An antibody Fv against a Tubby C-terminal domain-containing protein from Bacillales

Target sequence: MQKYTYSPPKVKASTKLVPVIDGQNRAVCSFKRVYNHFFERLADSLLGFDYVVQLDVLSSDGRLRFRGKKLPRWGRTQYEITDCSSNETYRITYKSWQAVAPEFRITSNSGEYSVKKEPMGWAAFYDQGVEAARWKMKTTEMFKTYLEIDDHCPIQEPAFFVCLFQCLFYIGK

Starting Fv: VH: EVQLVESGGGLIQPGGSLRLSCAASGLTISDYGMHWVRQAPGKGLEWVSVLFEGDKTYYADSVKGRFTISRNNSKNTLYLQMNSLRAEDTAIYYCARSDNLYLDSWGQGTLVTVSS VL: DIQMTQSPSSVSASVGDRVTITCRASQGIGYFLAWYQQKPGKAPQLLIYAASYLQSGVPPRFSGSGSGTDFTLTITSLQPEDFASYYCQQAYIVDSLTFGGGTKVEIK

Predicted starting complex, target first:
């Protein structure tokens, strides 16, 4: 079990880099929000729209490793994560929609996965029905966020899970 | 807006003890990593200690076992208890806040002089 | 612990000059590096974080670059207020921060 933590920005619309810390107190990646237009940043900041237009996750060497986006569409939101090292894409769609316990399907060329969020609990990432990673944001700790990746998870990059869970569940101030 | 004000410095003999305080305004110190950084006269910066928001503490090797970092949340104040002081502990001691690893707010420092 | 080596230890320069300061880490630290400015008699101030990102309010004549072990701070047109000491600091090992020895930028 590999463990990671990070503290989201104190301002929801912030575009500052947020470092992700491993269980040995090493910084291993960073993420930031990206707005493709100044107007979108202003609207999200002032009107409280819950837009995550784009999330960039940088590896420790500063290269863009994963990019997450909301996909514009009618109906339920979908997301796309791009592995910028391989150009593999992951499409995230709702499997069942509930405001407090959503379930998602993740599809890519390399596999199919799912995410399920328990109310007031951990969000869990499943490979073939087996929990392989989990994520939790503690509102009582100013949204300090915890990520755990099982040693047998087919994806071992914390940057992937930060991209995934921040796109799906980020609730900032 | 953010202000950090150190106090409690002074002249002390080797082997003595001293407690530094850092009063904070414009932030809640329990929400951030809080650090002590010192600077000997005419010398560079040396990190001393951190207290993270989860109450984990870490110390530079040069002060482990002698210095204790702590806070009082109701007073919004950070402390550094310094025991068994040595001449090489003579420095200006700065209180600093980290927001995601980087020390983005600093106090003006308080001078500690250790000499006989 | 990660040792941070700065060079030069001092530099004499005139207003308008380009000044370059280097910082080397004893092991790879990714881009987790900060630069601080300290004016005489004052506390340090954060200048650059994550190797290349300017802190709010920092003039654009300051820039940072590098990753891994080698980092550079550049001032492209030195101003009177830039005569100060500059320190790098690794933020890769978050429970044992280390600073470079500093570089003093002096008026020629």
């Amino acid at each position: 079990m590999q463990k990671y933590t990070y503290s989201p920005p104190k301002v929801k619309a912030s575009t500052k880099l947020v470092p992700v810390i491993d269980g040995q107190n090493r910084a291993v990646c960073s993420f930031k929000r990206v707005y493709n237009h100044f107007f979108e940043r202003l609207a999200d900041s002032l009107l409280g729209f819950d837009y995550v237009v784009q999330l960039d996750v940088l590896s420790s060497d500063g290269r863009l490793r994963f990019r997450g986006k909301k996909l514009p569409r009618w109906g339920r939101t979908q997301y796309e994560i791009t592995d910028c090292s391989s150009n593999e894409t992951y499409r995230i769609t709702y499997k069942s929609w509930q405001a407090v316990a959503p379930e998602f399907r993740i599809t890519s060329n390399s596999g199919e996965y799912s995410v399920k969020k328990e109310p007031m609990g951990w969000a869990a990432f499943y490979d073939q029905g087996v929990e392989a990673a989990r994520w939790k944001m503690k509102t009582t700790e100013m949204f300090k966020t915890y990520l755990e990746i099982d040693d047998h998870c087919p994806i071992q990059e914390p940057a992937f899970f930060v991209c995934l869970f921040q796109c799906l569940f980020y609730i900032g101030k | 807006e953010v202000q950090l004000v150190e106090s409690g410095g002074g002249l002390i003999q080797p082997g003595g003890s001293l407690r530094l305080s850092c009063a904070a305004s414009g932030l809640t110190i329990s929400d951030y990593g809080m650090h002590w950084v010192r600077q000997a006269p005419g010398k560079g910066l040396e990190w001393v200690s951190v207290l993270f928001e989860g109450d984990k503490t870490y110390y530079a090797d040069s002060v482990k076992g002698r210095f204790t970092i702590s806070r009082n949340n109701s007073k919004n104040t950070l402390y550094l208890q310094m025991n068994s002081l040595r001449a090489e502990d003579t420095a200006i001691y700065y209180c600093a806040r980290s927001d995601n690893l980087y020390l983005d707010s600093w106090g003006q420092g308080t001078l500690v002089t250790v000499s006989s | 612990d990660i040792q941070m080596t700065q060079s030069p230890s001092s530099v004499s320069a005139s207003v308008g000059d380009r000044v370059t300061i280097t910082c080397r880490a004893s092991q790879g630290i990714g881009y987790f590096l900060a630069w601080y400015q300290q004016k005489p008699g004052k506390a340090p101030q954060l200048l650059i974080y994550a190797a290349s990102y300017l802190q709010s309010g920092v003039p654009p004549r300051f820039s940072g670059s590098g990753s891994g072990t080698d980092f550079t701070l550049t001032i492209t047109s030195l101003q009177p207020e830039d005569f100060a000491s500059y320190y790098c600091q690794q933020a890769y090992i978050v429970d044992s921060l280390t600073f470079g020895g500093g570089t003093k930028v002096e008026i020629k």

The site combined strand residues of the target, including P19, I21, C29 and S30, with loops around K10, L17, N25 to A27, S60 to G62 and M142. The heavy chain (HC) began against K10, P19, I21, N25 and M142, while the light chain (LC) mainly covered the stretch from N25 to S30 and the S60 loop. Binder residues carry an HC or LC label here, and unlabelled residues belong to the target. Numbering runs sequentially along each chain and follows no antibody scheme. Every structure and binding outcome described was computed, and none was measured.

Trial 1 combined LC Y53→L with LC Y92→W, and predicted association was strongly disfavored relative to the starting design. LC Y53 had rested on L17, and LC Y92 had lain against R26 and A27, sharing a backbone hydrogen bond with A27. The variant could not be placed reliably on the target, so there were no new contacts to show which swap was responsible.

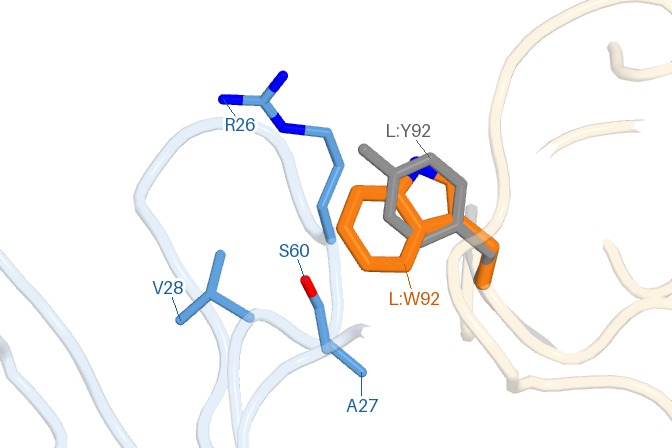
LC Y92→W near R26, A27, V28 and S60, with the old side chain gray, the new one orange and target residues blue. In every panel, a dashed line is a polar contact in that particular model; a bond that most other predictions lack is treated as absent in the text.

With HC D31→E and HC G54→L in trial 2, predicted binding went up. HC E31 kept the aspartate's contact with M142, while HC L54 reached E141 and K144, where glycine had made no lasting contact. Leucine can lie along the aliphatic stems of charged side chains, a plausible source of the gain, though neither swap was tested alone. Both entered the running best.

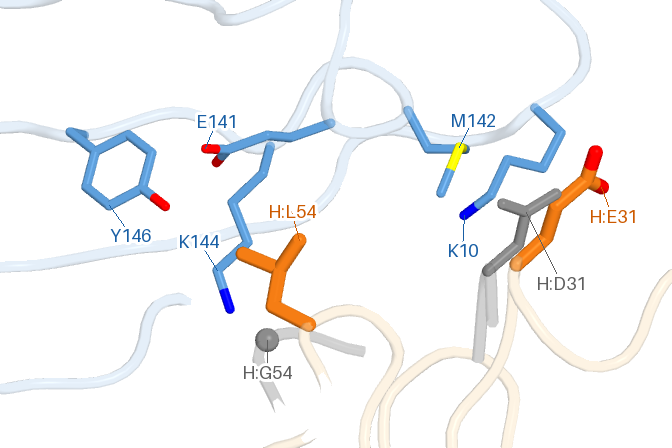
HC D31→E and HC G54→L with K10, E141, M142 and K144.

In trial 3, the computed outcome of HC E53→N and HC Y58→A was no change. HC E53 had only grazed S7, and the asparagine settled against M142, while the alanine gave up the hydrogen bond from HC Y58 to N25. Either both changes mattered little or they offset each other. Neither was kept.

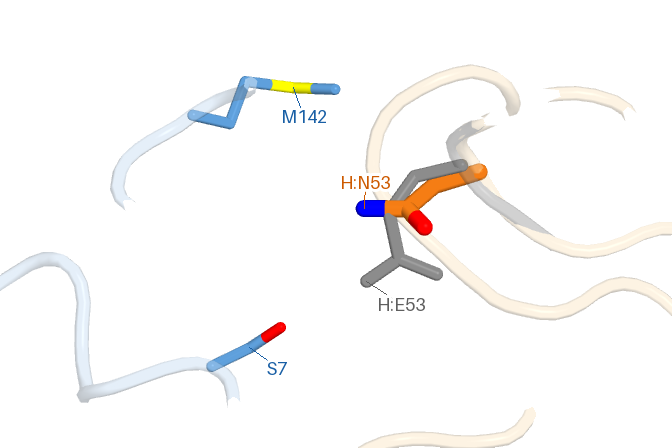
HC E53→N beside S7 and M142.

Trial 4 modified the binder through HC N100→Q, and its predicted affinity rose. The asparagine had touched P19. Glutamine, one methylene longer, lay against both V18 and P19 and hydrogen-bonded to the backbone of S7. The extra reach probably let the third HC loop sit more fully on this strand, and the swap was carried forward.

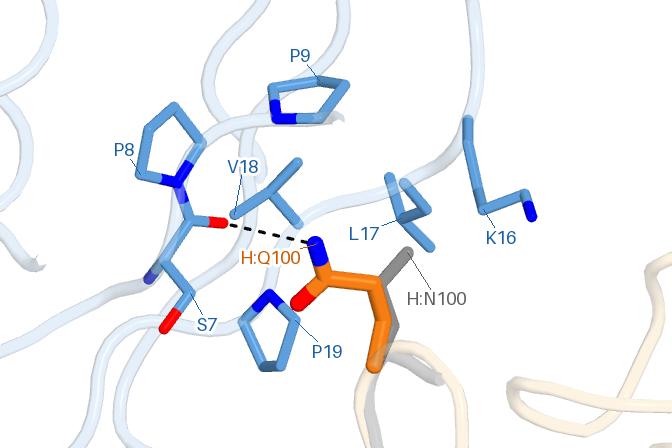
HC N100→Q among S7, V18, P19 and their neighbors.

For the binder carrying HC D99→H and LC F32→Y in trial 5, modelled association was disfavored relative to the running best. Histidine lost the salt bridge from HC D99 to K16 and found no steady partner. The tyrosine added hydrogen bonds to S30 and the C29 backbone, and HC E31 gained a salt bridge to K10, but HC E53 came off M142 and LC Y31 lost its packing against S60. The new polar contacts may have failed to repay the loss at K16, although either swap could have done the harm.

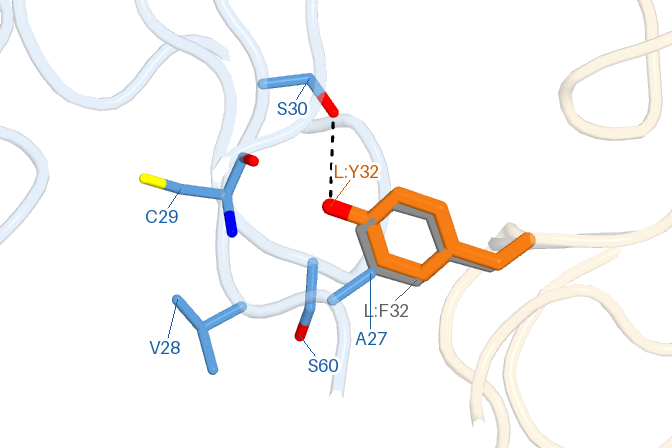
LC F32→Y with A27, C29, S30 and S60.

With HC E31→N and LC G30→S in trial 6, predicted binding stayed put. HC N31 preserved both the M142 contact and the hydrogen bond from its own backbone to K10. The serine bonded to the backbone of S60, which glycine had only brushed, and HC D104 formed a salt bridge with K16. However, LC Y31 traded contacts at L58 and S60 for more at S30, and LC F32 left S60, suggesting a roughly even exchange.

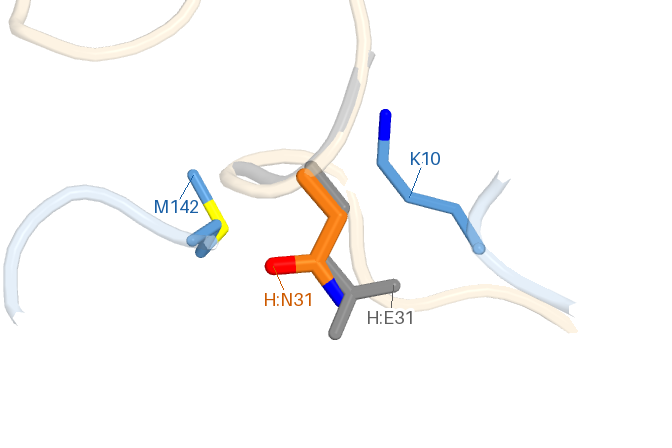
HC E31→N beside K10 and M142.

The predicted outcome of HC E31→Y and LC V94→H, in trial 7, was a loss. HC Y31 still touched M142 but lacked the backbone bond to K10, and HC E53 lost M142. LC H94 retained the I21 contact and the backbone bond with N25, without the valine's packing against N25. A compact, branched side chain may fit better there, though the pairing left the cause open.

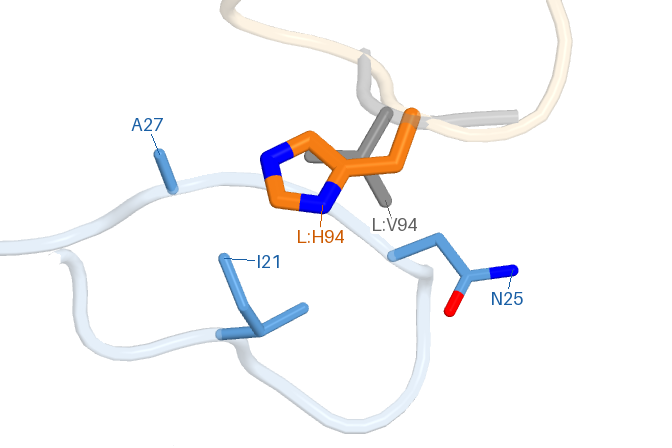
LC V94→H with I21, N25 and A27.

Trial 8 introduced HC Y32→D and LC Y92→L, and computed affinity fell. The aspartate turned a glancing contact with K10 into a salt bridge, but K10 now also lay near the like-charged HC R97, and HC E53 again lost M142. LC L92 kept the backbone bond with A27 while giving up the tyrosine's packing against R26 and A27. Both charge repulsion and the loss of a flat ring against arginine could have contributed.

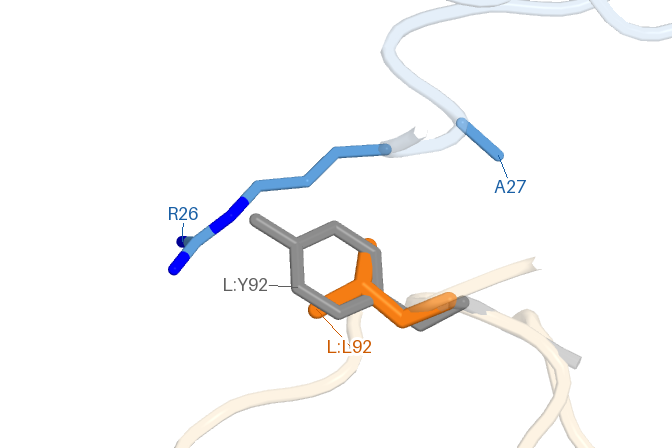
LC Y92→L beside R26 and A27.

For the binder carrying LC Y31→H and LC I93→R in trial 9, predicted association was favored over the running best. Histidine kept the hydrogen bond to S30, the backbone bond with S60 and the contacts with D61 and G62, while shedding packing against L58 and S60. Arginine lay against R26, as isoleucine had, and added a hydrogen bond to the Q24 backbone. That long donor side chain offered a possible explanation, but its effect was not isolated. Both swaps joined the running best.

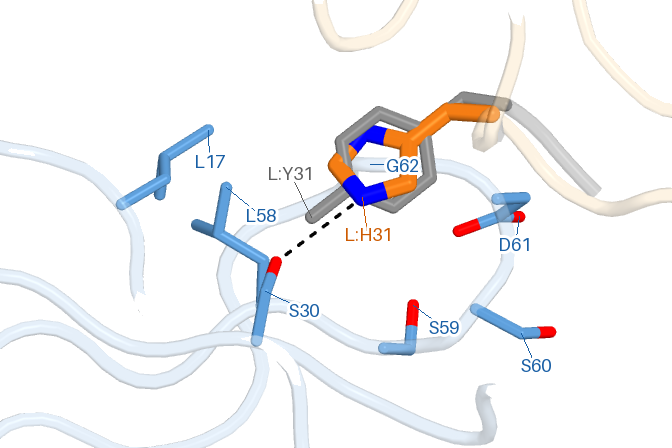
LC Y31→H with S30, L58, S60, D61 and G62.

With HC E53→T and HC L54→F in trial 10, modelled binding stayed where it was. Threonine touched M142 as glutamate had, and phenylalanine kept E141 while exchanging K144 for M142. This patch seemed to accept either an aliphatic or an aromatic side chain at HC 54.

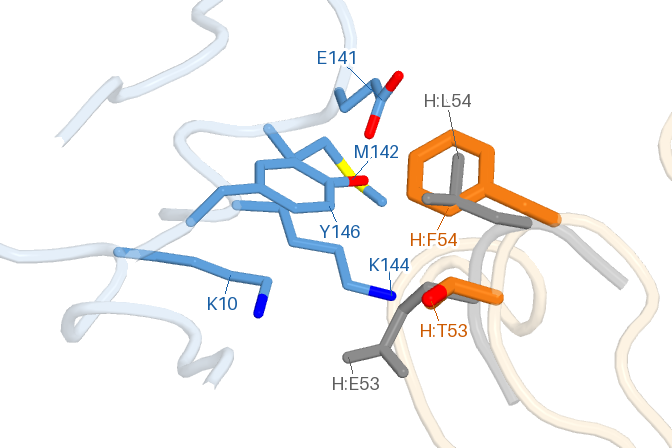
HC L54→F and HC E53→T near E141, M142 and K144.

In trial 11, HC E31→D and LC H31→F brought no change in predicted engagement. Aspartate held M142 without the backbone bond to K10, and HC E53 slipped off M142. Phenylalanine could not hydrogen-bond to S30, but it added packing against L17, S30 and L58 and kept the backbone bond with S60. The broader nonpolar contact may have made up for the losses.

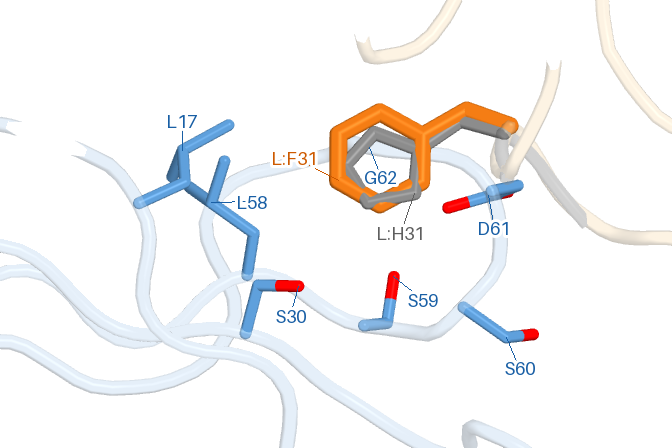
LC H31→F with L17, S30, L58 and the S60 loop.

Trial 12 altered the binder through LC G30→D alone, and its expected affinity fell. Glycine had skirted S60 and D61, whereas aspartate pressed against S60. LC H31 gained bonds to the backbones of S59 and S60 but lost D61, and LC F32 lost S60. Since serine had been tolerated here, the likely trouble was a carboxylate close to the acidic D61.

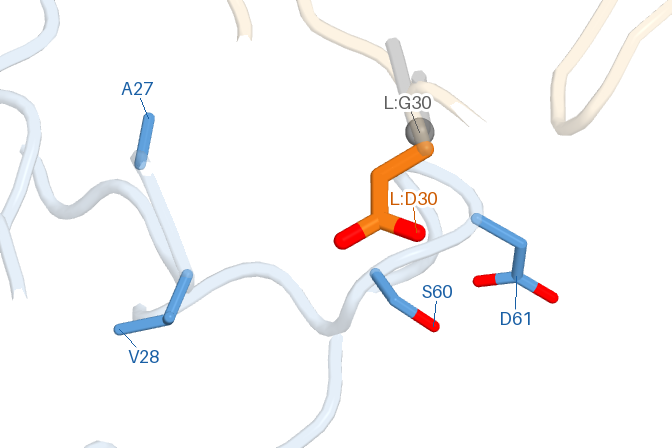
LC G30→D near A27, V28, S60 and D61.

For the binder carrying HC D104→T in trial 13, computed association was on par with the running best. The aspartate had made only marginal contact with K16, and threonine made no steady contact at all. With HC D99 already paired to that lysine, a second acid was apparently dispensable.

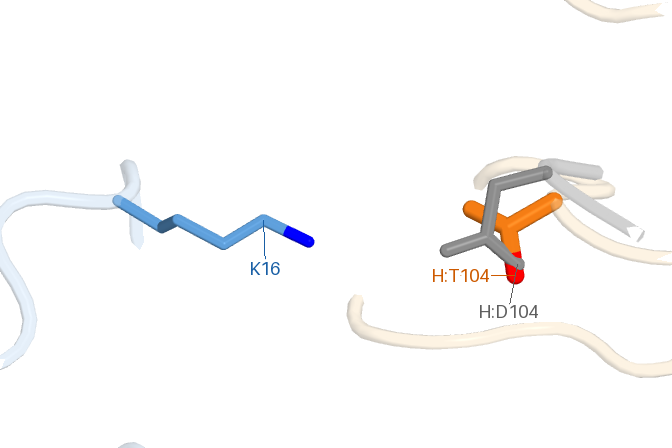
HC D104→T near K16.

With HC Y58→V in trial 14, predicted binding did not move. Valine lost the tyrosine's hydrogen bond to N25 and gained nothing in its place. Together with the earlier alanine, this suggested that the bond contributed little, perhaps because the LC also held N25.

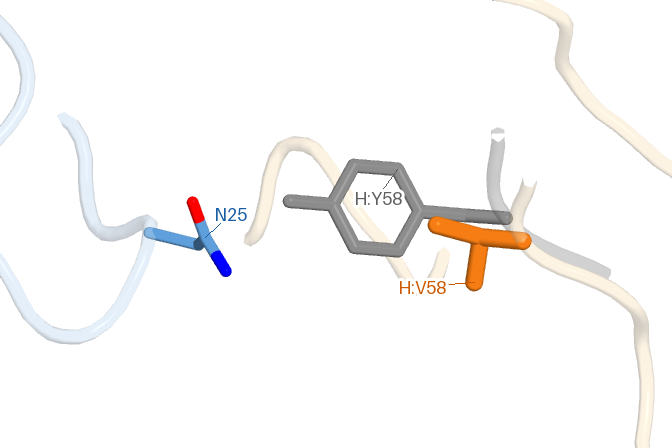
HC Y58→V near N25.

The modelled outcome of HC Y32→R and LC A50→M, in trial 15, was no change. Arginine scarcely met K10, on which the tyrosine had rested, and HC E31 lost its backbone bond to that lysine. Methionine reached L17 and P19, where alanine had just brushed L17, and LC Y49 picked up K16. Added LC packing may have balanced a looser hold on K10.

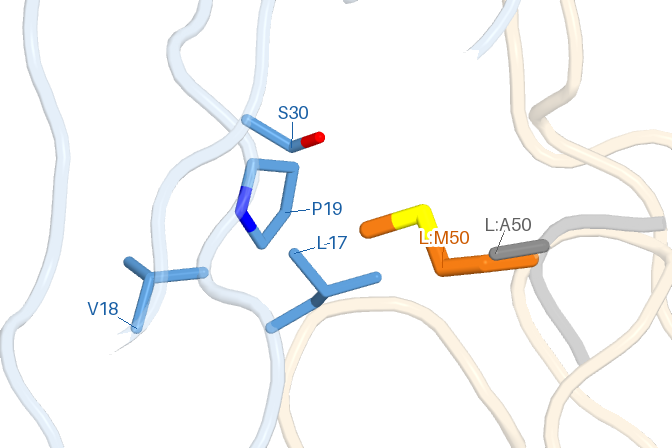
LC A50→M with L17, V18, P19 and S30.

Trial 16 made the swaps HC Q100→E and LC H31→F, and predicted affinity held steady. Glutamate lost the bond to the S7 backbone but stayed against V18 and P19, while phenylalanine again traded the S30 hydrogen bond for wider packing. LC F32 lost V28. Length may therefore have mattered more than the amide at HC 100, unless the phenylalanine masked a cost.

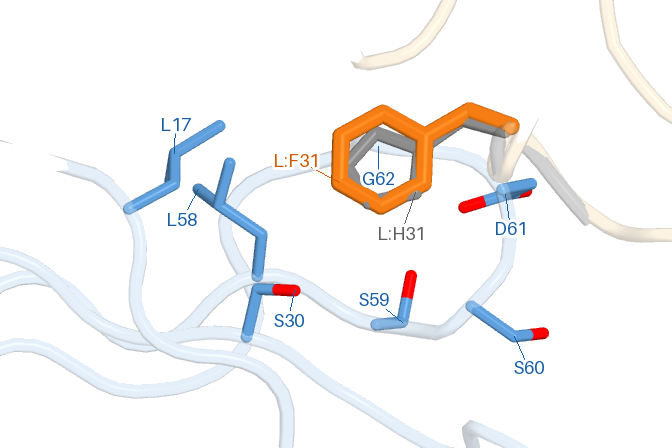
LC H31→F among L17, S30, L58, D61 and G62.

For the binder carrying LC Y49→W and LC D95→Y in trial 17, predicted association was disfavored relative to the running best. The framework tryptophan made fuller contact with L17, and LC Y95 still touched N25 but lacked the aspartate's hydrogen bond to it. The bonds from HC Y58 to N25 and from LC H31 to S30 also went, as did the contact of LC F32 with V28. Added bulk at either position may have disturbed how the Fv sat.

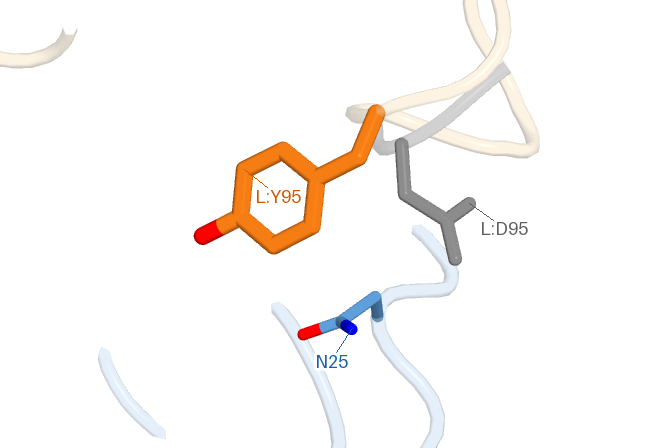
LC D95→Y beside N25.

The overall best was the design from trial 9, carrying HC D31→E, HC G54→L, HC N100→Q, LC Y31→H and LC I93→R. Its predicted binding was far better than that of the start, and its interface was modelled with confidence.

Final Fv: VH: EVQLVESGGGLIQPGGSLRLSCAASGLTISEYGMHWVRQAPGKGLEWVSVLFELDKTYYADSVKGRFTISRNNSKNTLYLQMNSLRAEDTAIYYCARSDQLYLDSWGQGTLVTVSS VL: DIQMTQSPSSVSASVGDRVTITCRASQGIGHFLAWYQQKPGKAPQLLIYAASYLQSGVPPRFSGSGSGTDFTLTITSLQPEDFASYYCQQAYRVDSLTFGGGTKVEIK

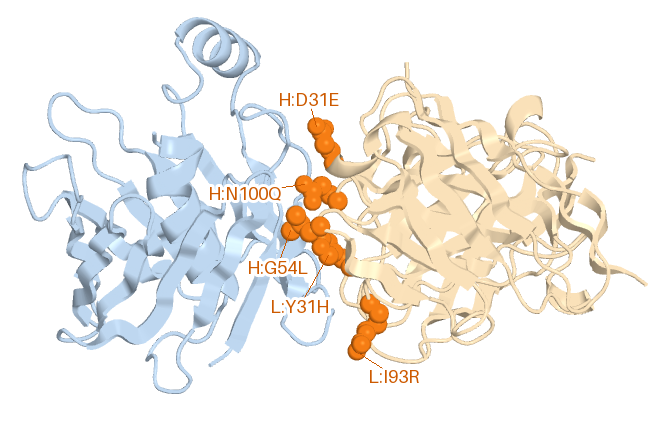
The whole final complex, with the target pale blue, the binder pale orange and the side chains that differ from the start as orange spheres.

Against this target, the predictions favored a third LC loop that pairs backbone to backbone with N25 and A27. Its preferred side chains were tyrosine at LC 92 against R26, arginine at LC 93 reaching Q24, compact valine at LC 94 against I21 and hydrogen-bonding aspartate at LC 95. They also favored rings at LC 31 and LC 32 between S30 and the S60 loop, with histidine or phenylalanine serving at LC 31, and retained LC Y53 on L17. On the HC, they favored an acid at HC 99 for K16, a glutamine-length side chain at HC 100 over V18 and P19, and a sizeable hydrophobic group at HC 54 by E141. HC 53, HC 58 and HC 104 tolerated the replacements tried.

The clearest thing to avoid was an acid at LC 30, next to D61. The predictions also argued against bulky rings at LC 94 and LC 95 and against replacing LC Y92 or HC D99, though these cautions, like most of the preferences, came from paired swaps and are less certain.